# Side-chain edits in a nanobody against a glutaredoxin-related protein

The target was a glutaredoxin-related protein from Pasteurellaceae. Its modelled binding site combined a helical face with several neighbouring loops.

Target sequence: MKPIVYFAPWCPDTAPFFAELERLHADVEKVDMVGNPAGLKAFLKLRDNHPAFESVKQNGYIGIPALLLDNGDVVLDKDQLAAIFNK

Starting nanobody (VHH) sequence: QLQLVESGGGLVQPGGSLRLSCEASGFTVSKYLMGWYRQAPGKQRELVAFIFPRGSIEYADSVKGRFTISRDNAKNTVYLQMNSLRPEDTAIYYCATLVFGRDSDYPSRMYWGKGTPVTVSS

Folding the sequences together gives this model.
Amino acid sequence: MKPIVYFAPWCPDTAPFFAELERLHADVEKVDMVGNPAGLKAFLKLRDNHPAFESVKQNGYIGIPALLLDNGDVVLDKDQLAAIFNK
Amino acid sequence: QLQLVESGGGLVQPGGSLRLSCEASGFTVSKYLMGWYRQAPGKQRELVAFIFPRGSIEYADSVKGRFTISRDNAKNTVYLQMNSLRPEDTAIYYCATLVFGRDSDYPSRMYWGKGTPVTVSS
Repeated sequence: MKPIVYFAPWCPDTAPFFAELERLHADVEKVDMVGNPAGLKAFLKLRDNHPAFESVKQNGYIGIPALLLDNGDVVLDKDQLAAIFNK
Repeated sequence: QLQLVESGGGLVQPGGSLRLSCEASGFTVSKYLMGWYRQAPGKQRELVAFIFPRGSIEYADSVKGRFTISRDNAKNTVYLQMNSLRPEDTAIYYCATLVFGRDSDYPSRMYWGKGTPVTVSS
């Protein structure tokens, strides 16, 4: 299954995260949550149940962009993307 | 300053109904994503319902068909009509809004009210 990135287009972390994915030629499904009820519902179920979000939840942040890998791991830090996509 | 104040919680028998209200101040409810979460004792907060600015609505599967989210823009208020209540609906219910940040000084955050308790018990 293809990895999924959840995002909002104008958030300041979105552009650098996507630039790194593009540099690595990562093939991901992109889910824009703004105006997308099904996409937002899916993201909130992930966020509310996945341990990767514990720190962002404690600090009151939403936790986007978020990359969900096919093995169920979640990546919030763009600096970890190269190790995943072998670049 | 954003504020969300929930009301309408209480004790109700199984099969009963309650209507929760969330009055917002400091922003206009029709311009933001508004929702309800709940937290049962010993459990994590879970999504119940949300309504988008343009009126699209989603519900958690566990409440679909029994609960209805709505808003009254003139009163700057969001409602949760809860019908056919079950003991497993017992929780503190929180009004929430998601604010997607537009620059590095205003990160994307979730804002919560203080909650209103609902007990469904015979």

Residues are numbered sequentially along each chain, not by an antibody scheme. In the starting model, the binder's CDR2 and nearby framework covered target helix residues P37, L40, K41 and L44, while CDR3 met the target loops around W10 and I62. All structures and binding outcomes here were computational estimates, and none was measured.

## CDR3 and the target loops

The first mutant changed S to K at position 104, and predicted binding was improved. Both side chains only grazed target P12, and binder M110 lost its packing against target R47, so the contacts did not explain the gain. K104 was carried forward.

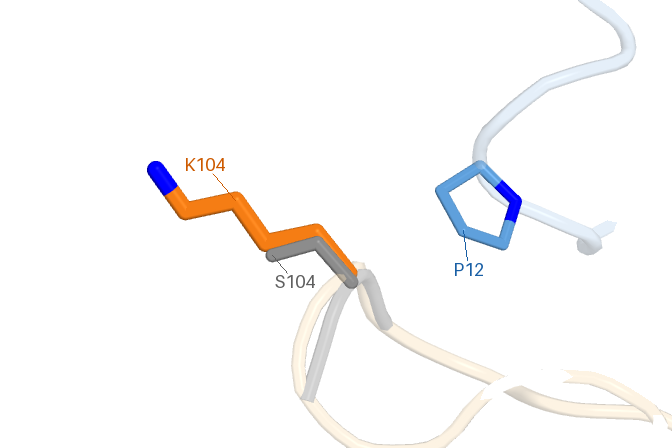
S to K at position 104 beside target P12, with the old side chain gray, the new one orange and the target blue. The close-ups each come from a single predicted structure, whose polar contacts are dashed; the text counts only contacts that most of the models share.

Changing V to W at position 99 weakened the modelled interaction, and V99 was kept. Either residue made only marginal contact with target I62, while a backbone hydrogen bond between binder L47 and target D48 disappeared. The bulky indole may have been hard to accommodate.

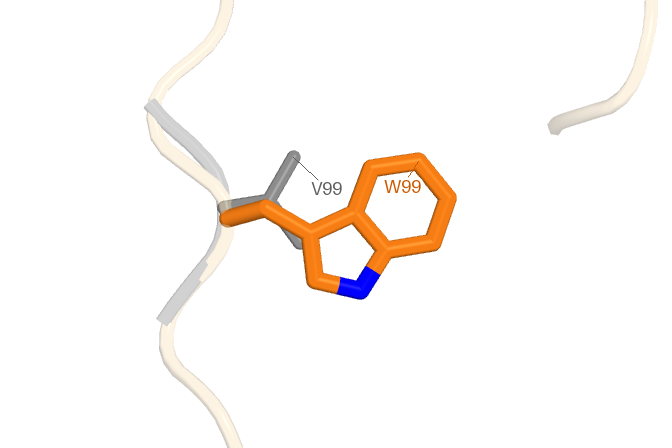
V to W at position 99, with no target residue near enough to be drawn.

The predicted effect of R to V at position 109 was negative. Arginine had hydrogen-bonded to the backbone of target N59 and lain against target G60 and Y61. Valine preserved the packing but could not donate that bond, a plausible reason for the decline.

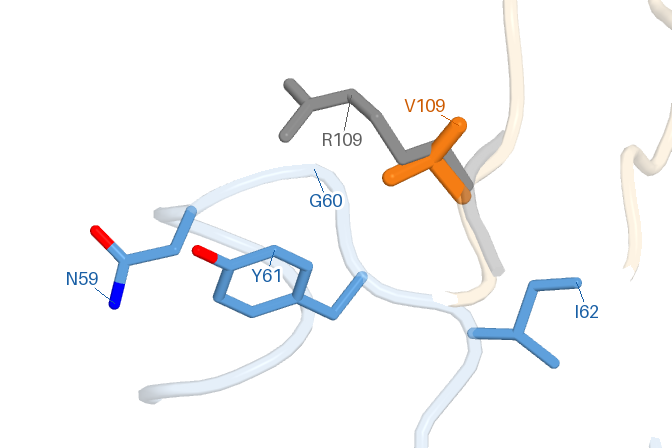
R to V at position 109, with target N59, G60, Y61 and I62.

With G to S at position 101, predicted binding was essentially unchanged, and glycine stayed. Both residues merely skirted target W10, C11 and P12. Shifts elsewhere, including new contacts from binder F52 and F100 to target V34, brought no net benefit.

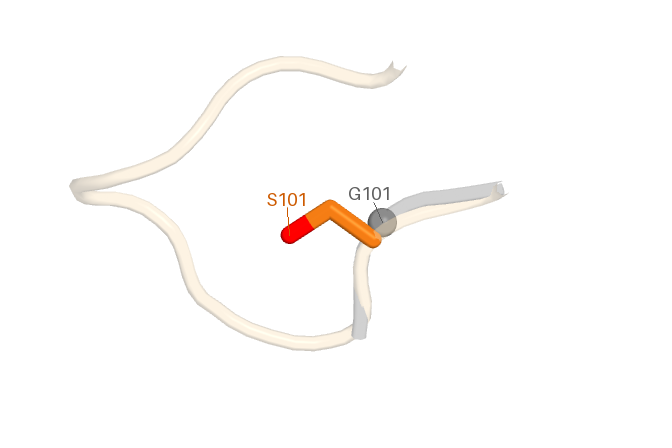
G to S at position 101, with no target residue within drawing distance.

The modelled interface deteriorated sharply with R to D at position 109. The mutant could not be placed reliably on the target, so its contacts were unknown. Short, negatively charged aspartate cannot reproduce arginine's hydrogen bond to the target N59 backbone, and may have been repelled by the loop's carbonyl oxygens.

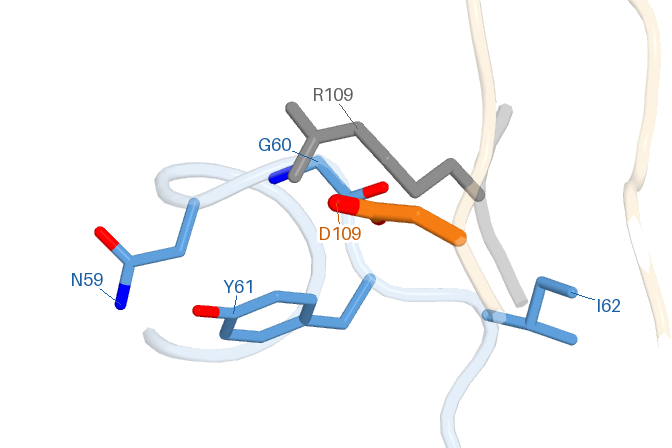
R to D at position 109, beside the target segment from N59 to I62.

## The helical face and its neighbouring loops

Combining L to F at position 33 with R to L at position 102 was expected to reduce affinity. In CDR1, F33 kept the contact with target L40 and added target V34, while L102 rested on target W10 as arginine had. The salt bridge from binder E58 to target K41 was lost, however, as was the bond from binder L47 to target D48. These losses may have outweighed the added packing, but neither edit could be blamed individually.

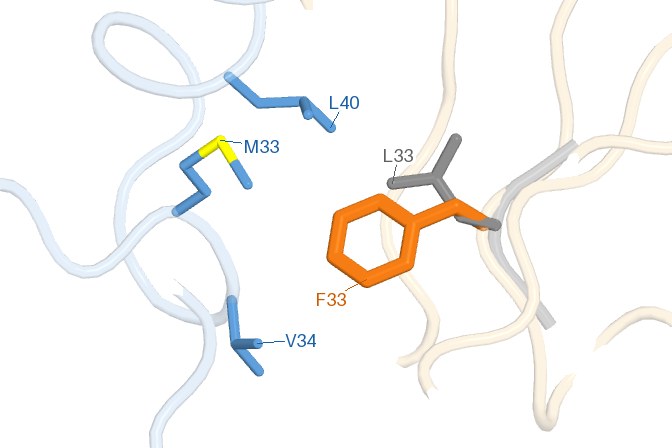
L to F at position 33, with target M33, V34 and L40.

A mutant pairing G to S at position 101 with D to L at position 103 had a roughly neutral predicted effect and was not retained. Position 101 stayed at the fringe of the site, and leucine, like aspartate, only brushed target P12. The new hydrophobic side chain apparently found little to bury itself against.

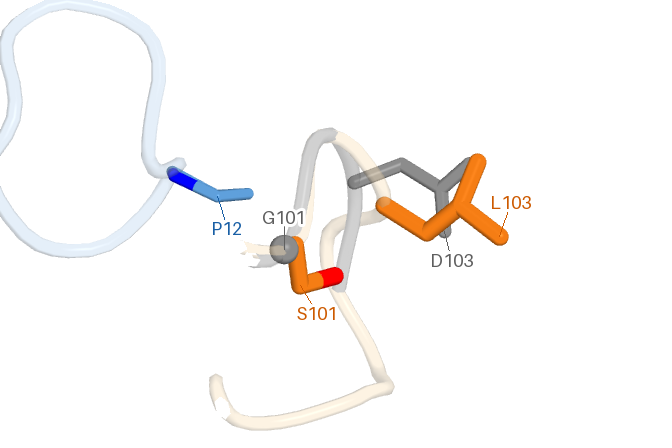
G to S at position 101 and D to L at position 103, near target P12.

Predicted binding was reduced by V to I at position 99 together with R to L at position 109. Position 99 remained peripheral to target I62. L109 kept the contact with target Y61 but lost target G60 and the hydrogen bond to target N59. This fitted the earlier results at position 109, although a contribution from I99 could not be excluded.

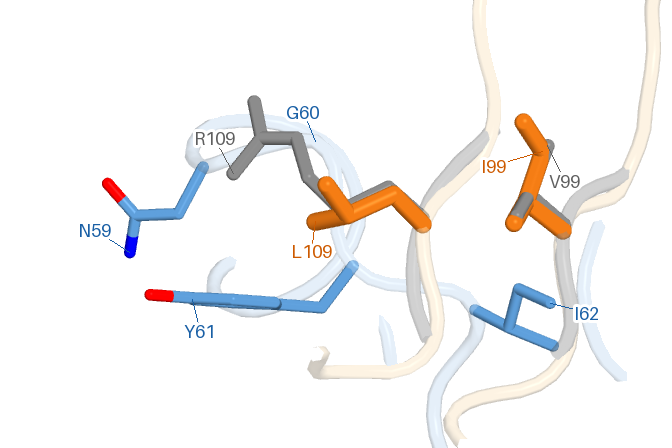
R to L at position 109 and V to I at position 99, with target N59 through I62.

The modelled interaction grew stronger with K to S at position 31 and L to V at position 33, and both edits joined K104 in the best design so far. Neither residue at position 31 touched the target consistently. V33 maintained leucine's contact with target L40, while binder S56 gained packing against target P37, and binder L98 against target L40. Smaller side chains may have let the surfaces settle together, though the two edits were not separated.

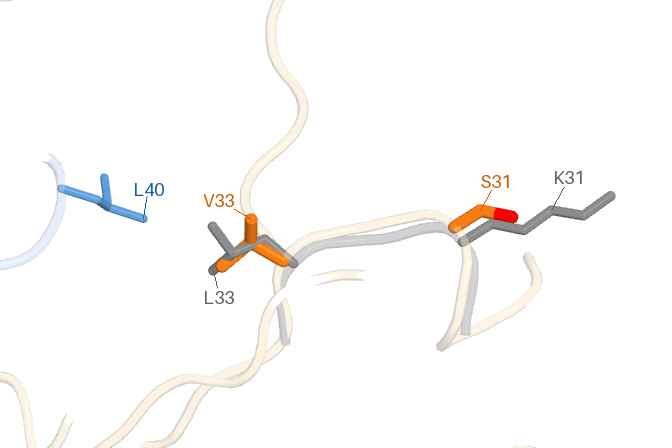
L to V at position 33 and K to S at position 31, with target L40.

Changing F to T at position 52 improved the modelled interface, and the edit was kept. This CDR2 phenylalanine had covered target G35, N36, P37 and L40, whereas threonine scarcely reached P37. Binder F100 gained contact with target V34, but binder Y37 parted from target D48 and binder E58 lost its salt bridge to target K41. With so much contact lost, the gain had no clear structural explanation.

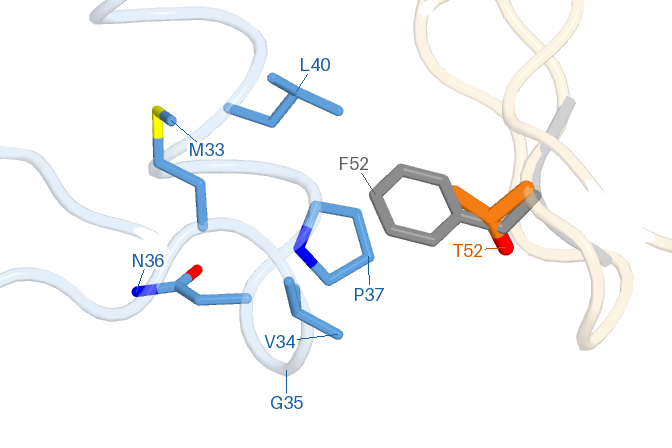
F to T at position 52, with target M33 through P37 and L40.

## CDR3 and the aromatic contacts

G to I at position 101 had a negative predicted effect. In the best design so far, G101 now formed a backbone hydrogen bond to target W10. Isoleucine lost this bond and only skimmed target W10, C11 and P12. Its branched side chain, much larger than that of serine, may have constrained the loop.

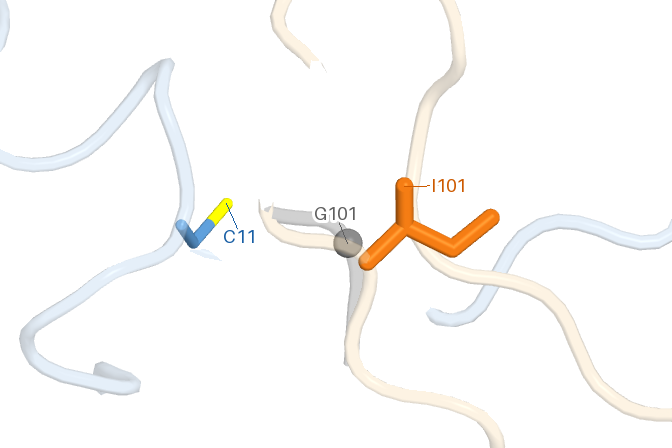
G to I at position 101, beside target C11.

Predicted binding was greatly reduced by M to H at position 110. Methionine, by now resting against target R47 again, also paired its backbone with that of target G60. Histidine kept both contacts and added a hydrogen bond to R47, so the contacts alone did not account for the drop. A rigid, polar ring may have suited this spot less than an aliphatic chain.

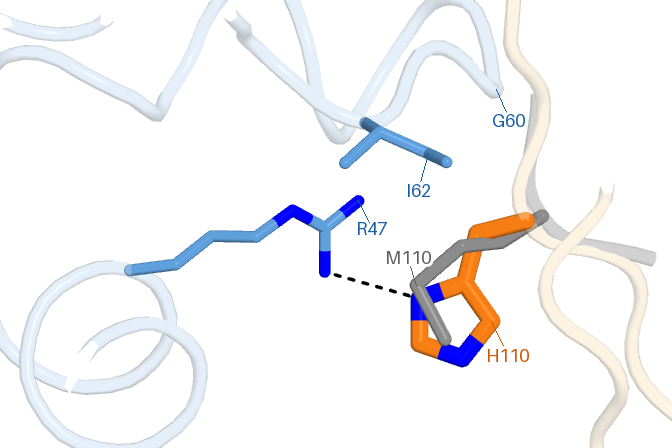
M to H at position 110, with target R47, G60 and I62.

The modelled interaction became far weaker with F to D at position 50 plus M to W at position 110, and no dependable binding arrangement emerged. F50 had spanned target P37, L40, K41 and L44, where aspartate would put a charge against largely nonpolar surface. Tryptophan might also have crowded the space by target R47 and G60, so either edit could have been responsible.

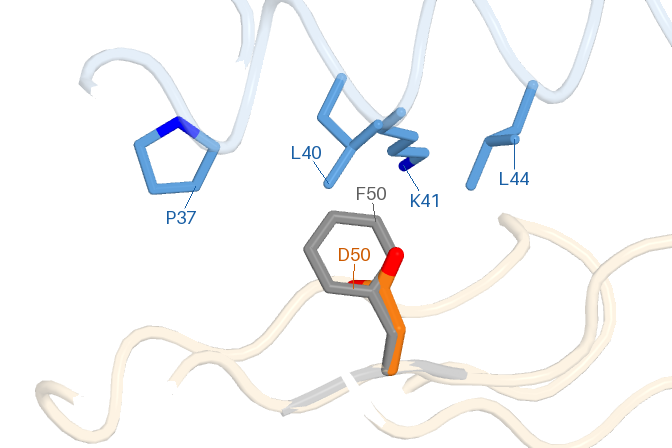
F to D at position 50, laid onto the earlier design's pose, with target P37, L40, K41 and L44.

Together, T to A at position 52 and F to Q at position 100 were expected to reduce affinity severely. This mutant also lacked a reliable placement. T52 had hardly touched target P37, whereas F100 had nestled among target A8, W10, M33, V34, I62 and I64. Putting a polar amide in that hydrophobic patch was the likelier cause, although it was not tested alone.

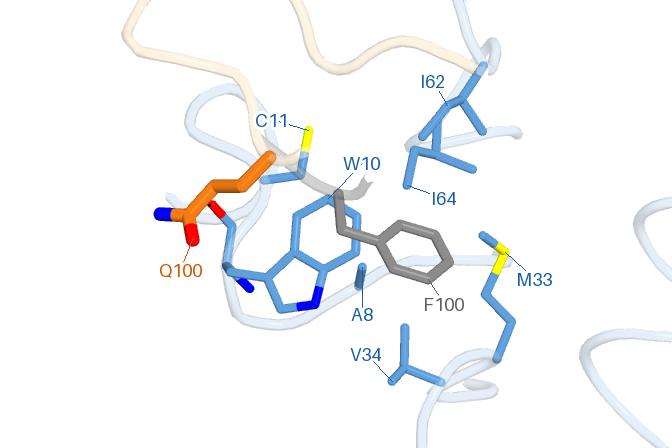
F to Q at position 100, with target A8, W10, C11, M33, V34, I62 and I64.

V to M at position 99 combined with G to T at position 101 left predicted binding about the same, and neither edit was adopted. Methionine, like valine, made only glancing contact with target I62. Threonine gave up glycine's backbone bond to target W10, a loss perhaps offset by new packing of binder F100 against target C11.

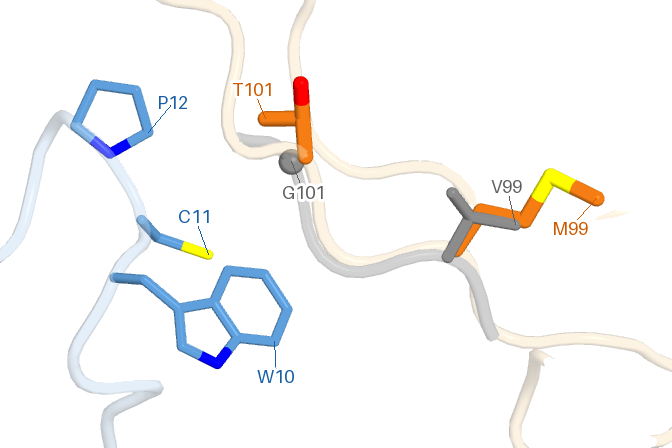
G to T at position 101 and V to M at position 99, with target W10, C11 and P12.

The predicted effect of G to S at position 101 with M to I at position 110 was positive, and both edits were kept. S101 lost the backbone bond to target W10. I110 preserved the backbone pairing with target G60 and packed against target I62 instead of R47. Since serine had been neutral in an earlier background, this aliphatic contact was the more plausible source of the gain, but I110 was never tested alone.

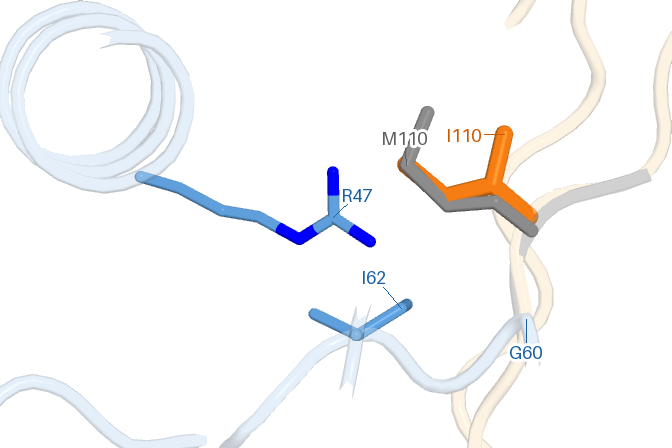
M to I at position 110, with target R47, G60 and I62.

## The whole interface

That last mutant was the best design overall, with a confidently modelled interface and far better predicted binding than the start. It carried K to S at position 31, L to V at position 33, F to T at position 52, G to S at position 101, S to K at position 104 and M to I at position 110.

Final sequence: QLQLVESGGGLVQPGGSLRLSCEASGFTVSSYVMGWYRQAPGKQRELVAFITPRGSIEYADSVKGRFTISRDNAKNTVYLQMNSLRPEDTAIYYCATLVFSRDKDYPSRIYWGKGTPVTVSS

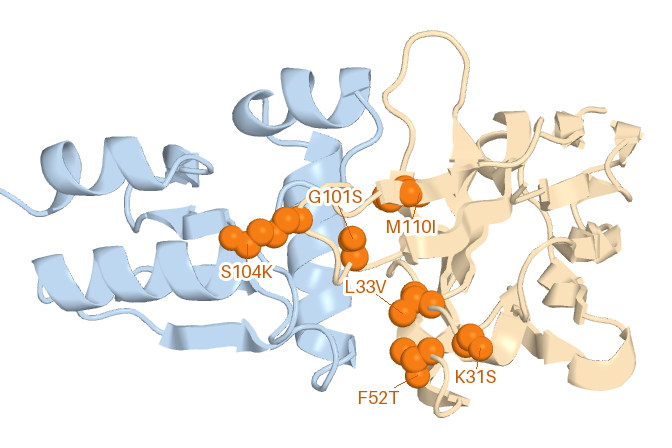
The final complex, with the target pale blue, the binder pale orange and the side chains that differ from the start shown as orange spheres.

The predictions favored a binder with two aromatic anchors, F50 on the target helix and F100 in the hydrophobic patch around target W10 and I62, although each was replaced only alongside another edit. Binder Y59 and D61 supplied polar contacts to target K41, and the backbones of binder positions 108 and 110 paired with target I62 and G60. Along that stretch, the models preferred arginine at 109, reaching the target N59 backbone, and an aliphatic residue such as isoleucine at 110.

Beside the helix, the favored designs had compact side chains at binder positions 33 and 52. In CDR3, lysine was preferred to serine at 104, and position 101 accepted glycine, serine or, in a paired edit, threonine. The predictions argued against polar replacements for the anchors, acidic or aliphatic residues at 109, rings at 110, tryptophan at 99 and isoleucine at 101.